Side-chain swaps in an antibody Fv against a BolA family transcriptional regulator

The surface covered by the antibody Fv lay mainly along the N-terminal helix of the target, a BolA family transcriptional regulator. It mixed aliphatic and charged side chains and extended to the chain terminus and nearby loops.

Target sequence: MTARELRIREIIEGSLHPTLLEIENESHMHSGPGSETHFKVLVVAPAFEGKSRIDRQRMVNDLLKNEMQTGLHALTQRALTPQEFENQKDALNFISPECRGGSKR

Starting Fv: VH: QITLKESGPTLVKPTQTLTLTCTVSGFSLTSYAVHWIRQPPGKALEWLGVILRRGFVNYNAAFMSRLTITKDNSKNQVVLTMNNMDPVDTATYYCARTEFLTFYFTYWGQGTLVTVSS VL: DIQMTQSPSSLSASVGDRVTITCKASQDVSDELAWYQQKPGKAPKLLIYDASTRHTGVPDRFSGSGYGTDFTFTISSLQPEDIATYFCQQHSDAPFTFGQGTKLEIK

Predicted starting complex, target first:
């Protein structure tokens, strides 16, 4: 697990208190230097209730702006409420998080 | 005055479970991650794992089958449990803290030597 | 896992000498490299992080450089109190890994 992935987890967990957070490093799938440049995140949090899709993207982008300024080149995100996740989970095409070396909290 | 201090047994028999406690002062476990790192005598340091401020744990895969890191924020304690100890696990065990969102170790405990022998 | 290889494993130098230690990572770690000093029976002490940034209170004679896989640590003018083991650590990927160390002695 890269240091950027651990930082993204610390930032999102501390600020949004998600019920589910999945992070996938896609950097190896792109030409160019670095192993921490392309990430996919699924964030399920009550904090998104009453927020538009654009507002949720802004909330996550604002939290991660220092990462984006220091080498995070691409962030793909899905930001859902817990109810939206339950309604959509069977149709979601997000890749499950890698389980190497971590426990969920 | 940020401090970390490791405590626990200094002698463990093979196959036994090691439990070490890191007691912290001068900062809150709700604000900073704590890492466990060990150093076998005369060898390189080995990173064991981290517990993040919200309780997420990332383990070194080499140890994860027998390693558990937990904490009690109200007691300022981080606990390392390692099952099935072997003489090769003889090492000085450290707990350490970083600055927020960094992974270089600014504050270290004094370390505790754990010897595993019959 | 990223392997960190230091060179030399030991060296002996005189007070006032310039000392150089190298660290090589098995894959690109950008500038995510730290250097530590460890004296016998003591915990490591952070000297340098992000390849070249001195930690607060670290004397100017300690410096670091490099990017990617090849890194250098330098003591510009060796002092008697610098007797220690020095080692690098990559802070790019978990598990965070350490060099085996360079034991520095004064002639």
């Amino acid at each position: 697990m890269t240091a950027r992935e651990l930082r993204i987890r610390e930032i999102i967990e501390g600020s949004l208190h998600p019920t589910l957070l999945e992070i996938e490093n896609e950097s190896h799938m792109h030409s160019g230097p670095g192993s921490e440049t392309h990430f996919k995140v699924l964030v399920v949090a009550p904090a998104f209730e009453g927020k538009s899709r654009i507002d949720r993207q802004r909330m996550v982008n604002d939290l991660l702006k220092n990462e984006m300024q220091t080498g995070l080149h691409a962030l793909t995100q899905r930001a859902l409420t817990p109810q939206e996740f339950e309604n959509q989970k069977d149709a979601l095409n997000f890749i499950s998080p890698e389980c190497r070396g971590g426990s969920k909290r | 005055q940020i401090t970390l201090k490791e405590s626990g047994p200094t002698l463990v028999k093979p196959t036994q479970t090691l439990t070490l406690t890191c007691t912290v002062s001068g900062f809150s476990l709700t604000s900073y991650a704590v890492h466990w790192i060990r150093q076998p005598p005369g060898k390189a340091l080995e990173w064991l794992g981290v517990i993040l401020r919200r309780g997420f744990v990332n383990y070194n895969a080499a140890f994860m089958s027998r390693l558990t890191i937990t904490k009690d924020n109200s007691k300022n304690q981080v606990v390392l449990t390692m099952n099935n100890m072997d003489p090769v696990d003889t090492a000085t065990y450290y707990c350490a803290r970083t600055e927020f969102l960094t992974f270089y170790f600014t504050y270290w405990g004094q370390g505790t030597l754990v010897t595993v022998s019959s | 896992d990223i392997q960190m290889t230091q060179s030399p494993s030991s060296l002996s130098a005189s007070v006032g000498d310039r000392v150089t230690i190298t660290c090589k990572a098995s894959q690109d770690v950008s500038d995510e490299l730290a250097w530590y000093q460890q004296k016998p029976g003591k915990a490591p002490k952070l000297l340098i992080y992000d390849a070249s940034t001195r930690h607060t209170g670290v004397p100017d004679r300690f410096s670091g450089s490099g990017y990617g896989t090849d890194f250098t640590f330098t003591i510009s003018s060796l002092q008697p109190e610098d007797i220690a083991t020095y080692f690098c650590q990559q802070h790019s990927d978990a598990p965070f890994t350490f060099g085996q160390g360079t034991k520095l002695e004064i002639k």

All structures and binding outcomes were computed, and none was tested experimentally. Residues were numbered sequentially along each chain. Each design was built on the best one so far, called the reference, and compared with it.

The first design carried tyrosine in place of heavy-chain Phe56, threonine in place of heavy-chain Val57 and tyrosine in place of light-chain Ser92. Its predicted affinity decreased. Phe56 had rested against target Met1, Arg9 and Ser103, Val57 had grazed Ser103, and Ser92 had hydrogen-bonded to target Ala3 and Glu36. The variant could not be placed reliably, leaving the cause unclear.

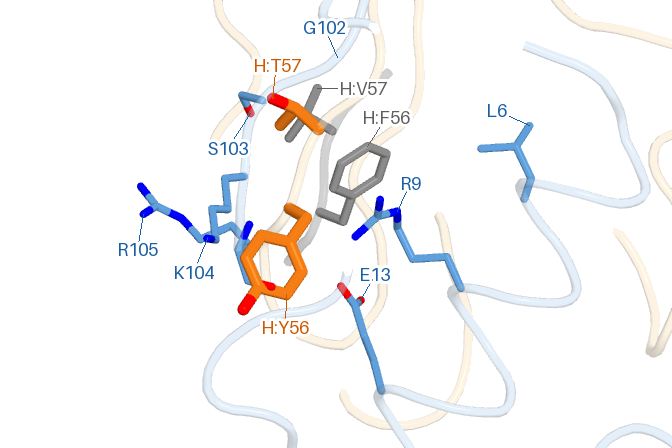
Heavy-chain Tyr56 and Thr57 overlaid on the earlier pose near target Arg9 and Ser103, with old side chains gray, new ones orange and target residues blue. Here and below, any dashes link polar atoms that lie close in one sampled model; only those that persist from model to model count as bonds in the text.

The second design put lysine, threonine and histidine in place of heavy-chain Arg54, Val57 and Asn58, and showed a computed gain in affinity. Lys54 stayed against target Glu13 and Gly14 but gave up arginine's hydrogen bond to His17. Thr57 and heavy-chain Met64 formed hydrogen bonds to target Lys104. His58 kept target Met1, left Leu6 and hydrogen-bonded to Gly102 and Ser103. These bonds to the target's C-terminal tail may have helped, although they did not persist in later references. This design became the reference.

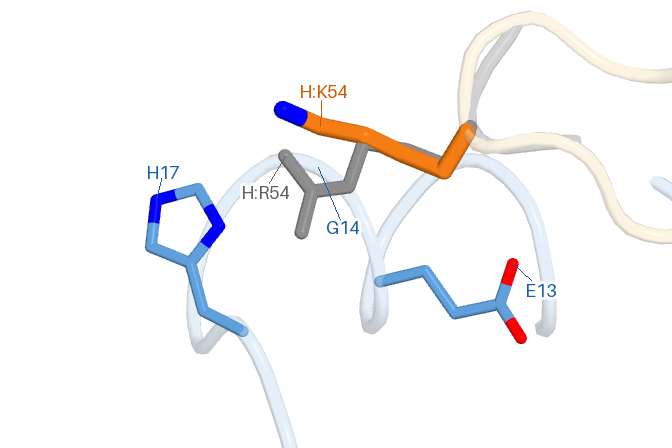
Lysine in place of heavy-chain Arg54, beside target Glu13, Gly14 and His17.

With aspartate in place of heavy-chain Ser31 and serine in place of light-chain Asp93, the third design was predicted to bind better than the reference. Asp93 had lain against target Thr2, close to the like charge of Glu36. Ser93 instead hydrogen-bonded to the backbone of target Met1, and light-chain Glu32 gained a salt bridge to target Arg7. Heavy-chain position 31 made no lasting contact in either form, so reduced repulsion and the new bonds offered the likelier explanation. Both swaps were carried forward.

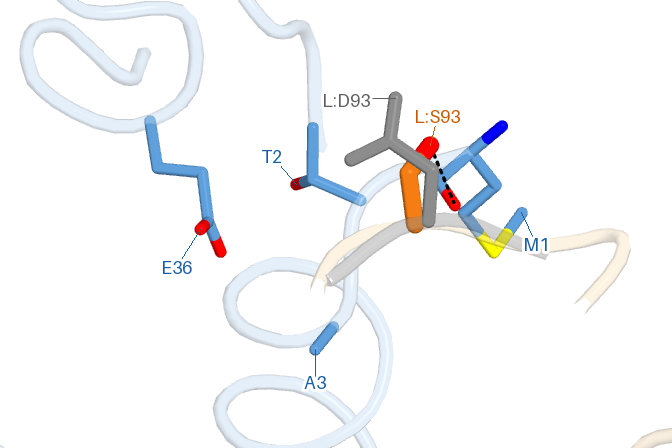
Serine in place of light-chain Asp93, beside target Met1, Thr2 and Glu36.

Where phenylalanine and tyrosine stood in place of heavy-chain Leu52 and His58, modelled affinity fell sharply. Phe52 kept target Glu10 but traded Arg9 for Leu6, while Tyr58 reached beyond target Met1 to Leu6, Gly101 and Gly102. Heavy-chain Lys54 lost target Glu13, and heavy-chain Phe56 lost target Met1, suggesting that the larger rings displaced their neighbours. Neither swap was kept.

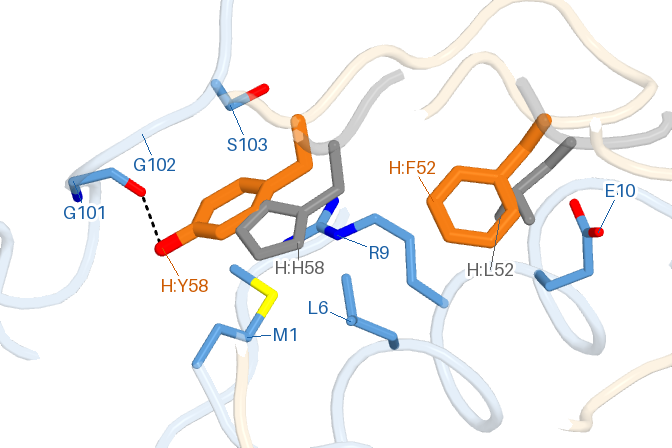
Heavy-chain swaps to Phe52 and Tyr58, near target Met1, Leu6, Arg9 and Glu10.

The fifth design had arginine in place of heavy-chain Phe56 and histidine in place of heavy-chain Phe103. Its predicted affinity decreased greatly. Phe56 had covered target Met1 and Arg9, and Phe103 had covered target Ala3, Leu6 and Arg7. No dependable binding geometry emerged, but a positive charge near Arg9 and a more polar ring near Leu6 were plausible liabilities. The reference stood.

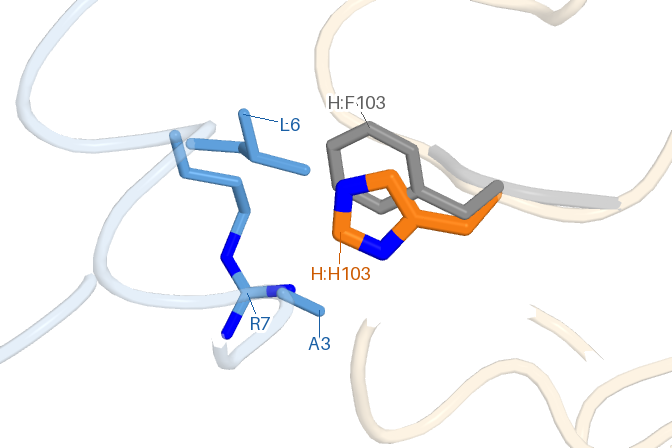
Histidine in place of heavy-chain Phe103, overlaid on the earlier pose near target Ala3, Leu6 and Arg7.

The sixth design, with tyrosine in place of heavy-chain Phe100 and asparagine in place of light-chain Asp31, gave a gain in computed affinity. Phe100 had packed against target Glu10, whereas Tyr100 only brushed Glu10 and Ile11. Light-chain position 31 shed a negative charge but had no stable contact before or after. The contacts did not explain the gain. Both swaps entered the reference.

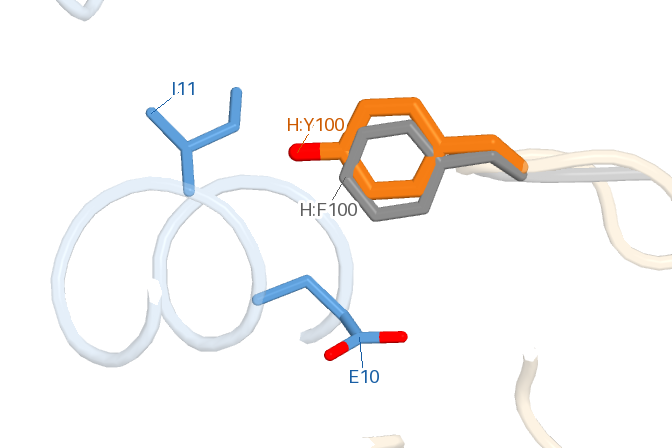
Tyrosine in place of heavy-chain Phe100, beside target Glu10 and Ile11.

The seventh design put valine and tyrosine in place of heavy-chain Leu52 and Leu101. According to the prediction, it bound far worse than the reference. Leu52 had lain against target Arg9 and Glu10, and Leu101 against target Arg7, Glu10 and Ile11. Shortening one leucine and enlarging the other may have spoiled the fit around the helix, but the variant's placement was too uncertain to show this. It was dropped.

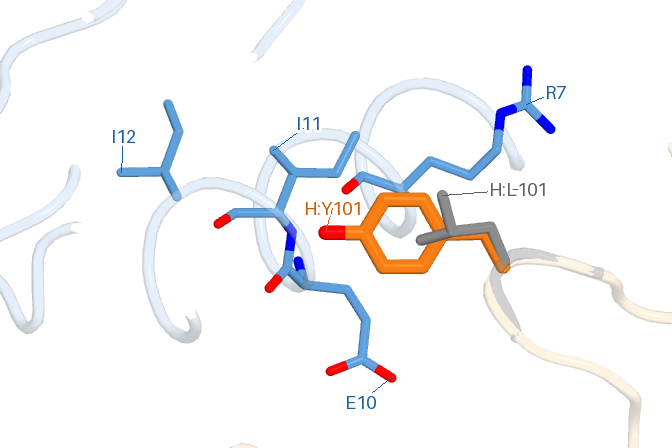
Tyrosine in place of heavy-chain Leu101, overlaid on the earlier pose near target Arg7, Glu10 and Ile11.

With phenylalanine and threonine in place of heavy-chain Tyr100 and Leu101, and tyrosine in place of light-chain His91, expected affinity dropped steeply. Phe100 sat more closely against target Glu10 and Ile11, and light-chain position 91 still only grazed target Ala3. Thr101 retained target Arg7 and Ile11 but lost Glu10, perhaps for lack of reach. Heavy-chain Lys54 also left target Gly14, and light-chain Ser93 lost its bond to target Met1. None of these swaps was retained.

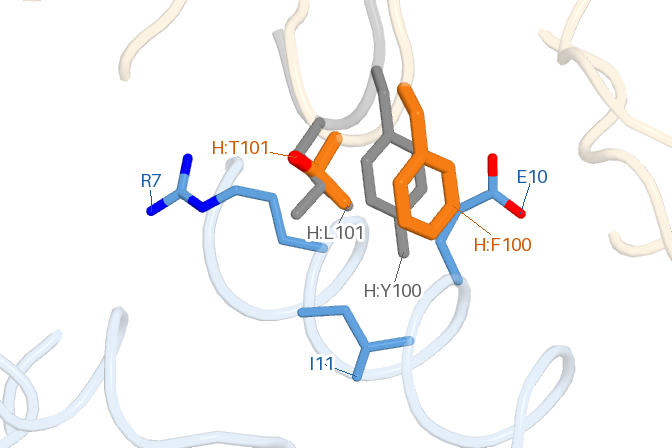
Heavy-chain swaps to Phe100 and Thr101, beside target Arg7, Glu10 and Ile11.

The ninth design carried methionine and tyrosine in place of heavy-chain Phe56 and His58. Its modelled affinity decreased greatly. Met56 touched target Glu13 instead of Met1 and Arg9. Tyr58 spread across target Met1, Leu6 and Arg9, while heavy-chain Leu52 lost its contact with that arginine. Broader contact at position 58 apparently could not make up for these losses, and the reference was unchanged.

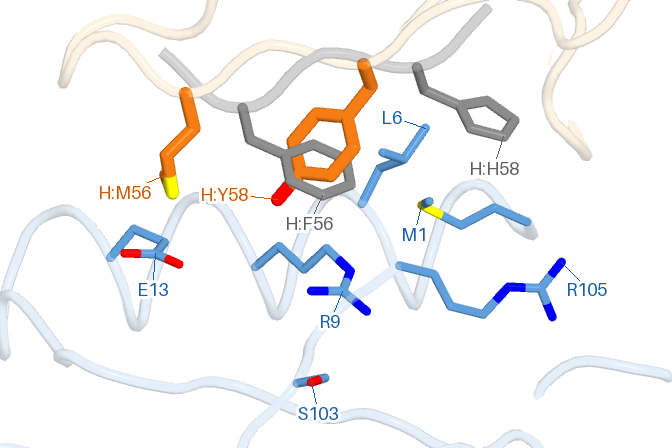
Heavy-chain swaps to Met56 and Tyr58, near target Met1, Leu6, Arg9 and Glu13.

Asparagine and histidine in place of heavy-chain Leu52 and Lys54 brought a large predicted loss in affinity. Asn52 hydrogen-bonded to target Glu13 but abandoned the packing against Arg9 and Glu10. His54 kept target Glu13 and Gly14 and added a bond to the Gly14 backbone. Meanwhile, heavy-chain Arg53 lost its backbone bond to target Glu10, and light-chain Ser93 its bond to target Met1. The new polar contacts seemed a poor trade, and both swaps were discarded.

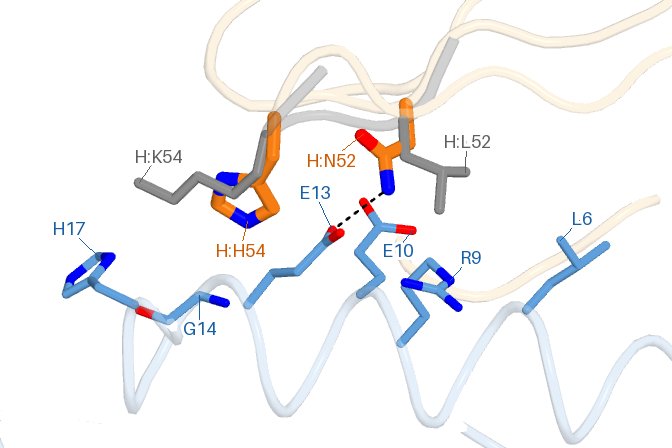
Heavy-chain swaps to Asn52 and His54, near target Arg9, Glu10, Glu13 and Gly14.

The eleventh design, with serine and aspartate in place of heavy-chain Lys54 and Tyr100, was predicted to bind far worse than the reference. Ser54 hydrogen-bonded to target Glu13 but no longer reached Gly14, and Asp100 made no stable contact. Heavy-chain Phe56 gained target Ser103, while light-chain Ser93 lost its bond to target Met1. Both swaps made the binder more negative near target Glu10 and Glu13, probably unfavorably. Neither was kept.

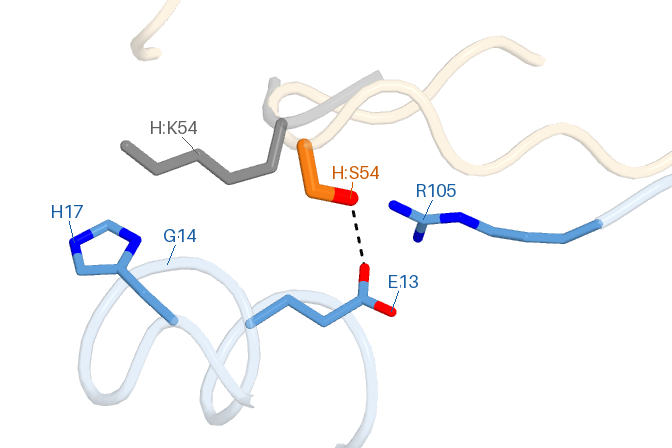
Serine in place of heavy-chain Lys54, beside target Glu13, Gly14 and His17.

Where tyrosine and arginine stood in place of heavy-chain Phe56 and Tyr100, computed affinity fell far below that of the reference. Tyr56 held target Arg9 but lost Met1, although heavy-chain His58 gained target Leu6. Arg100 formed no lasting contact, even with the oppositely charged target Glu10. Either swap could have been responsible, and the design was set aside.

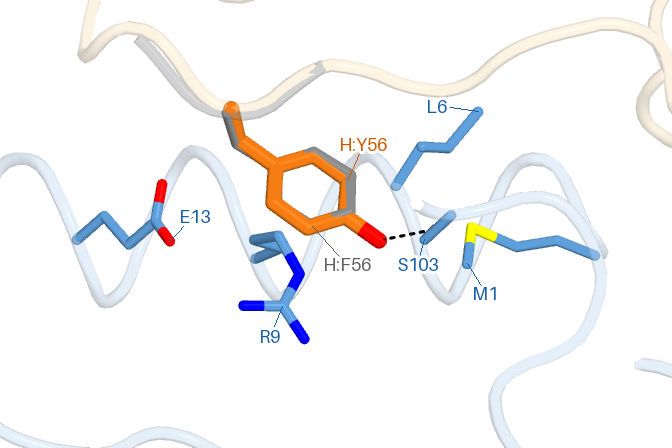
Tyrosine in place of heavy-chain Phe56, near target Met1, Leu6 and Arg9.

The thirteenth design had asparagine in place of heavy-chain Phe103, with glycine and aspartate in place of light-chain Ser93 and Pro95. Its predicted affinity decreased sharply, and no reliable complex was obtained. The swaps removed the ring covering target Ala3, Leu6 and Arg7 and the serine bonded to target Met1. Pro95 had not engaged the target consistently but may have shaped its loop. The reference stood.

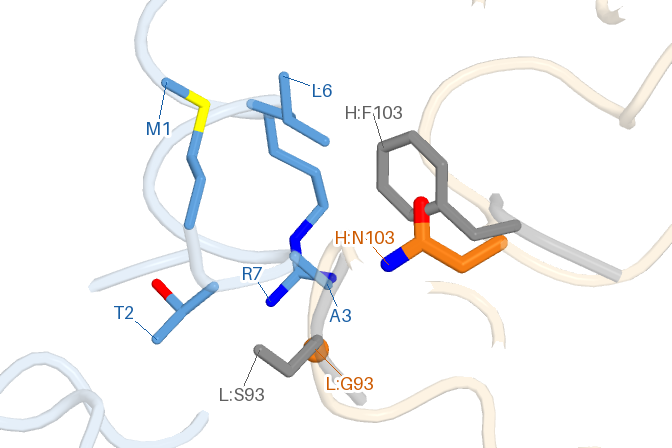
Swaps to heavy-chain Asn103 and light-chain Gly93, overlaid on the earlier pose near target Met1, Ala3, Leu6 and Arg7.

Tryptophan in place of heavy-chain His58 and proline in place of light-chain Ala94 gave a large loss in modelled affinity. Trp58 extended from target Met1 to Leu6 and Gly101 through Ser103, and heavy-chain Thr57 bonded to target Ser103. Heavy-chain Phe56 exchanged target Met1 for Leu6 and Ser103. Pro94 touched target Met1, Thr2 and Leu6 but lacked alanine's backbone bond to Met1, consistent with proline having no amide hydrogen. The added contacts apparently did not compensate, and both swaps were dropped.

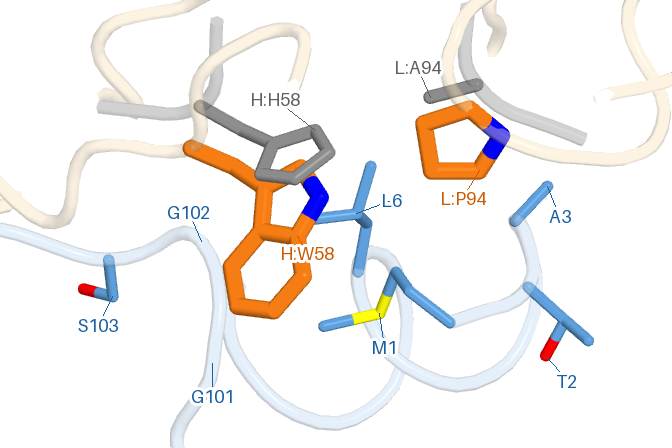
Swaps to heavy-chain Trp58 and light-chain Pro94, near target Met1, Thr2, Leu6 and Gly102.

With asparagine in place of heavy-chain Tyr100 and lysine in place of light-chain Glu32, the fifteenth design was expected to bind far worse than the reference. Neither new residue held a target contact. Lys32 removed the like-charge pairing with target Glu36 but forfeited the salt bridge to Arg7, which may have mattered more. Heavy-chain Phe56 gained target Ser103, and heavy-chain Lys54 lost target Gly14. The swaps were not kept.

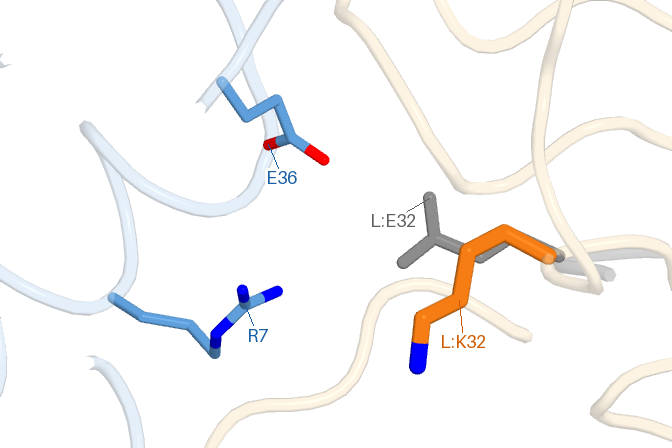
Lysine in place of light-chain Glu32, beside target Arg7 and Glu36.

The sixth design was the best overall, with a confidently modelled interface and far better predicted binding than the start. It carried heavy-chain Asp31, Lys54, Thr57, His58 and Tyr100, and light-chain Asn31 and Ser93.

Final Fv: VH: QITLKESGPTLVKPTQTLTLTCTVSGFSLTDYAVHWIRQPPGKALEWLGVILRKGFTHYNAAFMSRLTITKDNSKNQVVLTMNNMDPVDTATYYCARTEYLTFYFTYWGQGTLVTVSS VL: DIQMTQSPSSLSASVGDRVTITCKASQDVSNELAWYQQKPGKAPKLLIYDASTRHTGVPDRFSGSGYGTDFTFTISSLQPEDIATYFCQQHSSAPFTFGQGTKLEIK

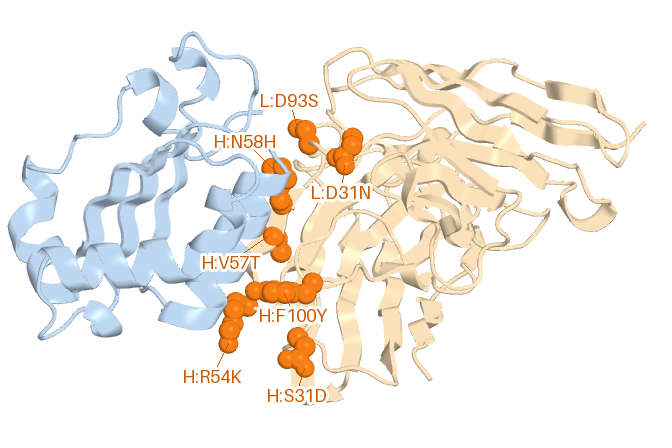
The final complex, with the target pale blue, the binder pale orange and side chains that differ from the start as orange spheres.

Because swaps always came in groups, preferences at single positions remained inferences. The predictions favored hydrophobic cover for the helix: heavy-chain Leu52 and Leu101 around target Glu10, Phe56 on target Met1 and Arg9, and Phe103 on target Ala3, Leu6 and Arg7. They favored complementary charges around this core, with heavy-chain Arg53 and Lys54 near target Glu10 and Glu13, and light-chain Glu32 facing target Arg7. Small, neutral light-chain residues at positions 92 to 94 held the target's N-terminal backbone through hydrogen bonds. The predictions disfavored designs that resized the core leucines, made the core more polar, enlarged heavy-chain His58, put a charge at heavy-chain position 100, reversed the charge of light-chain Glu32 or placed proline at light-chain position 94.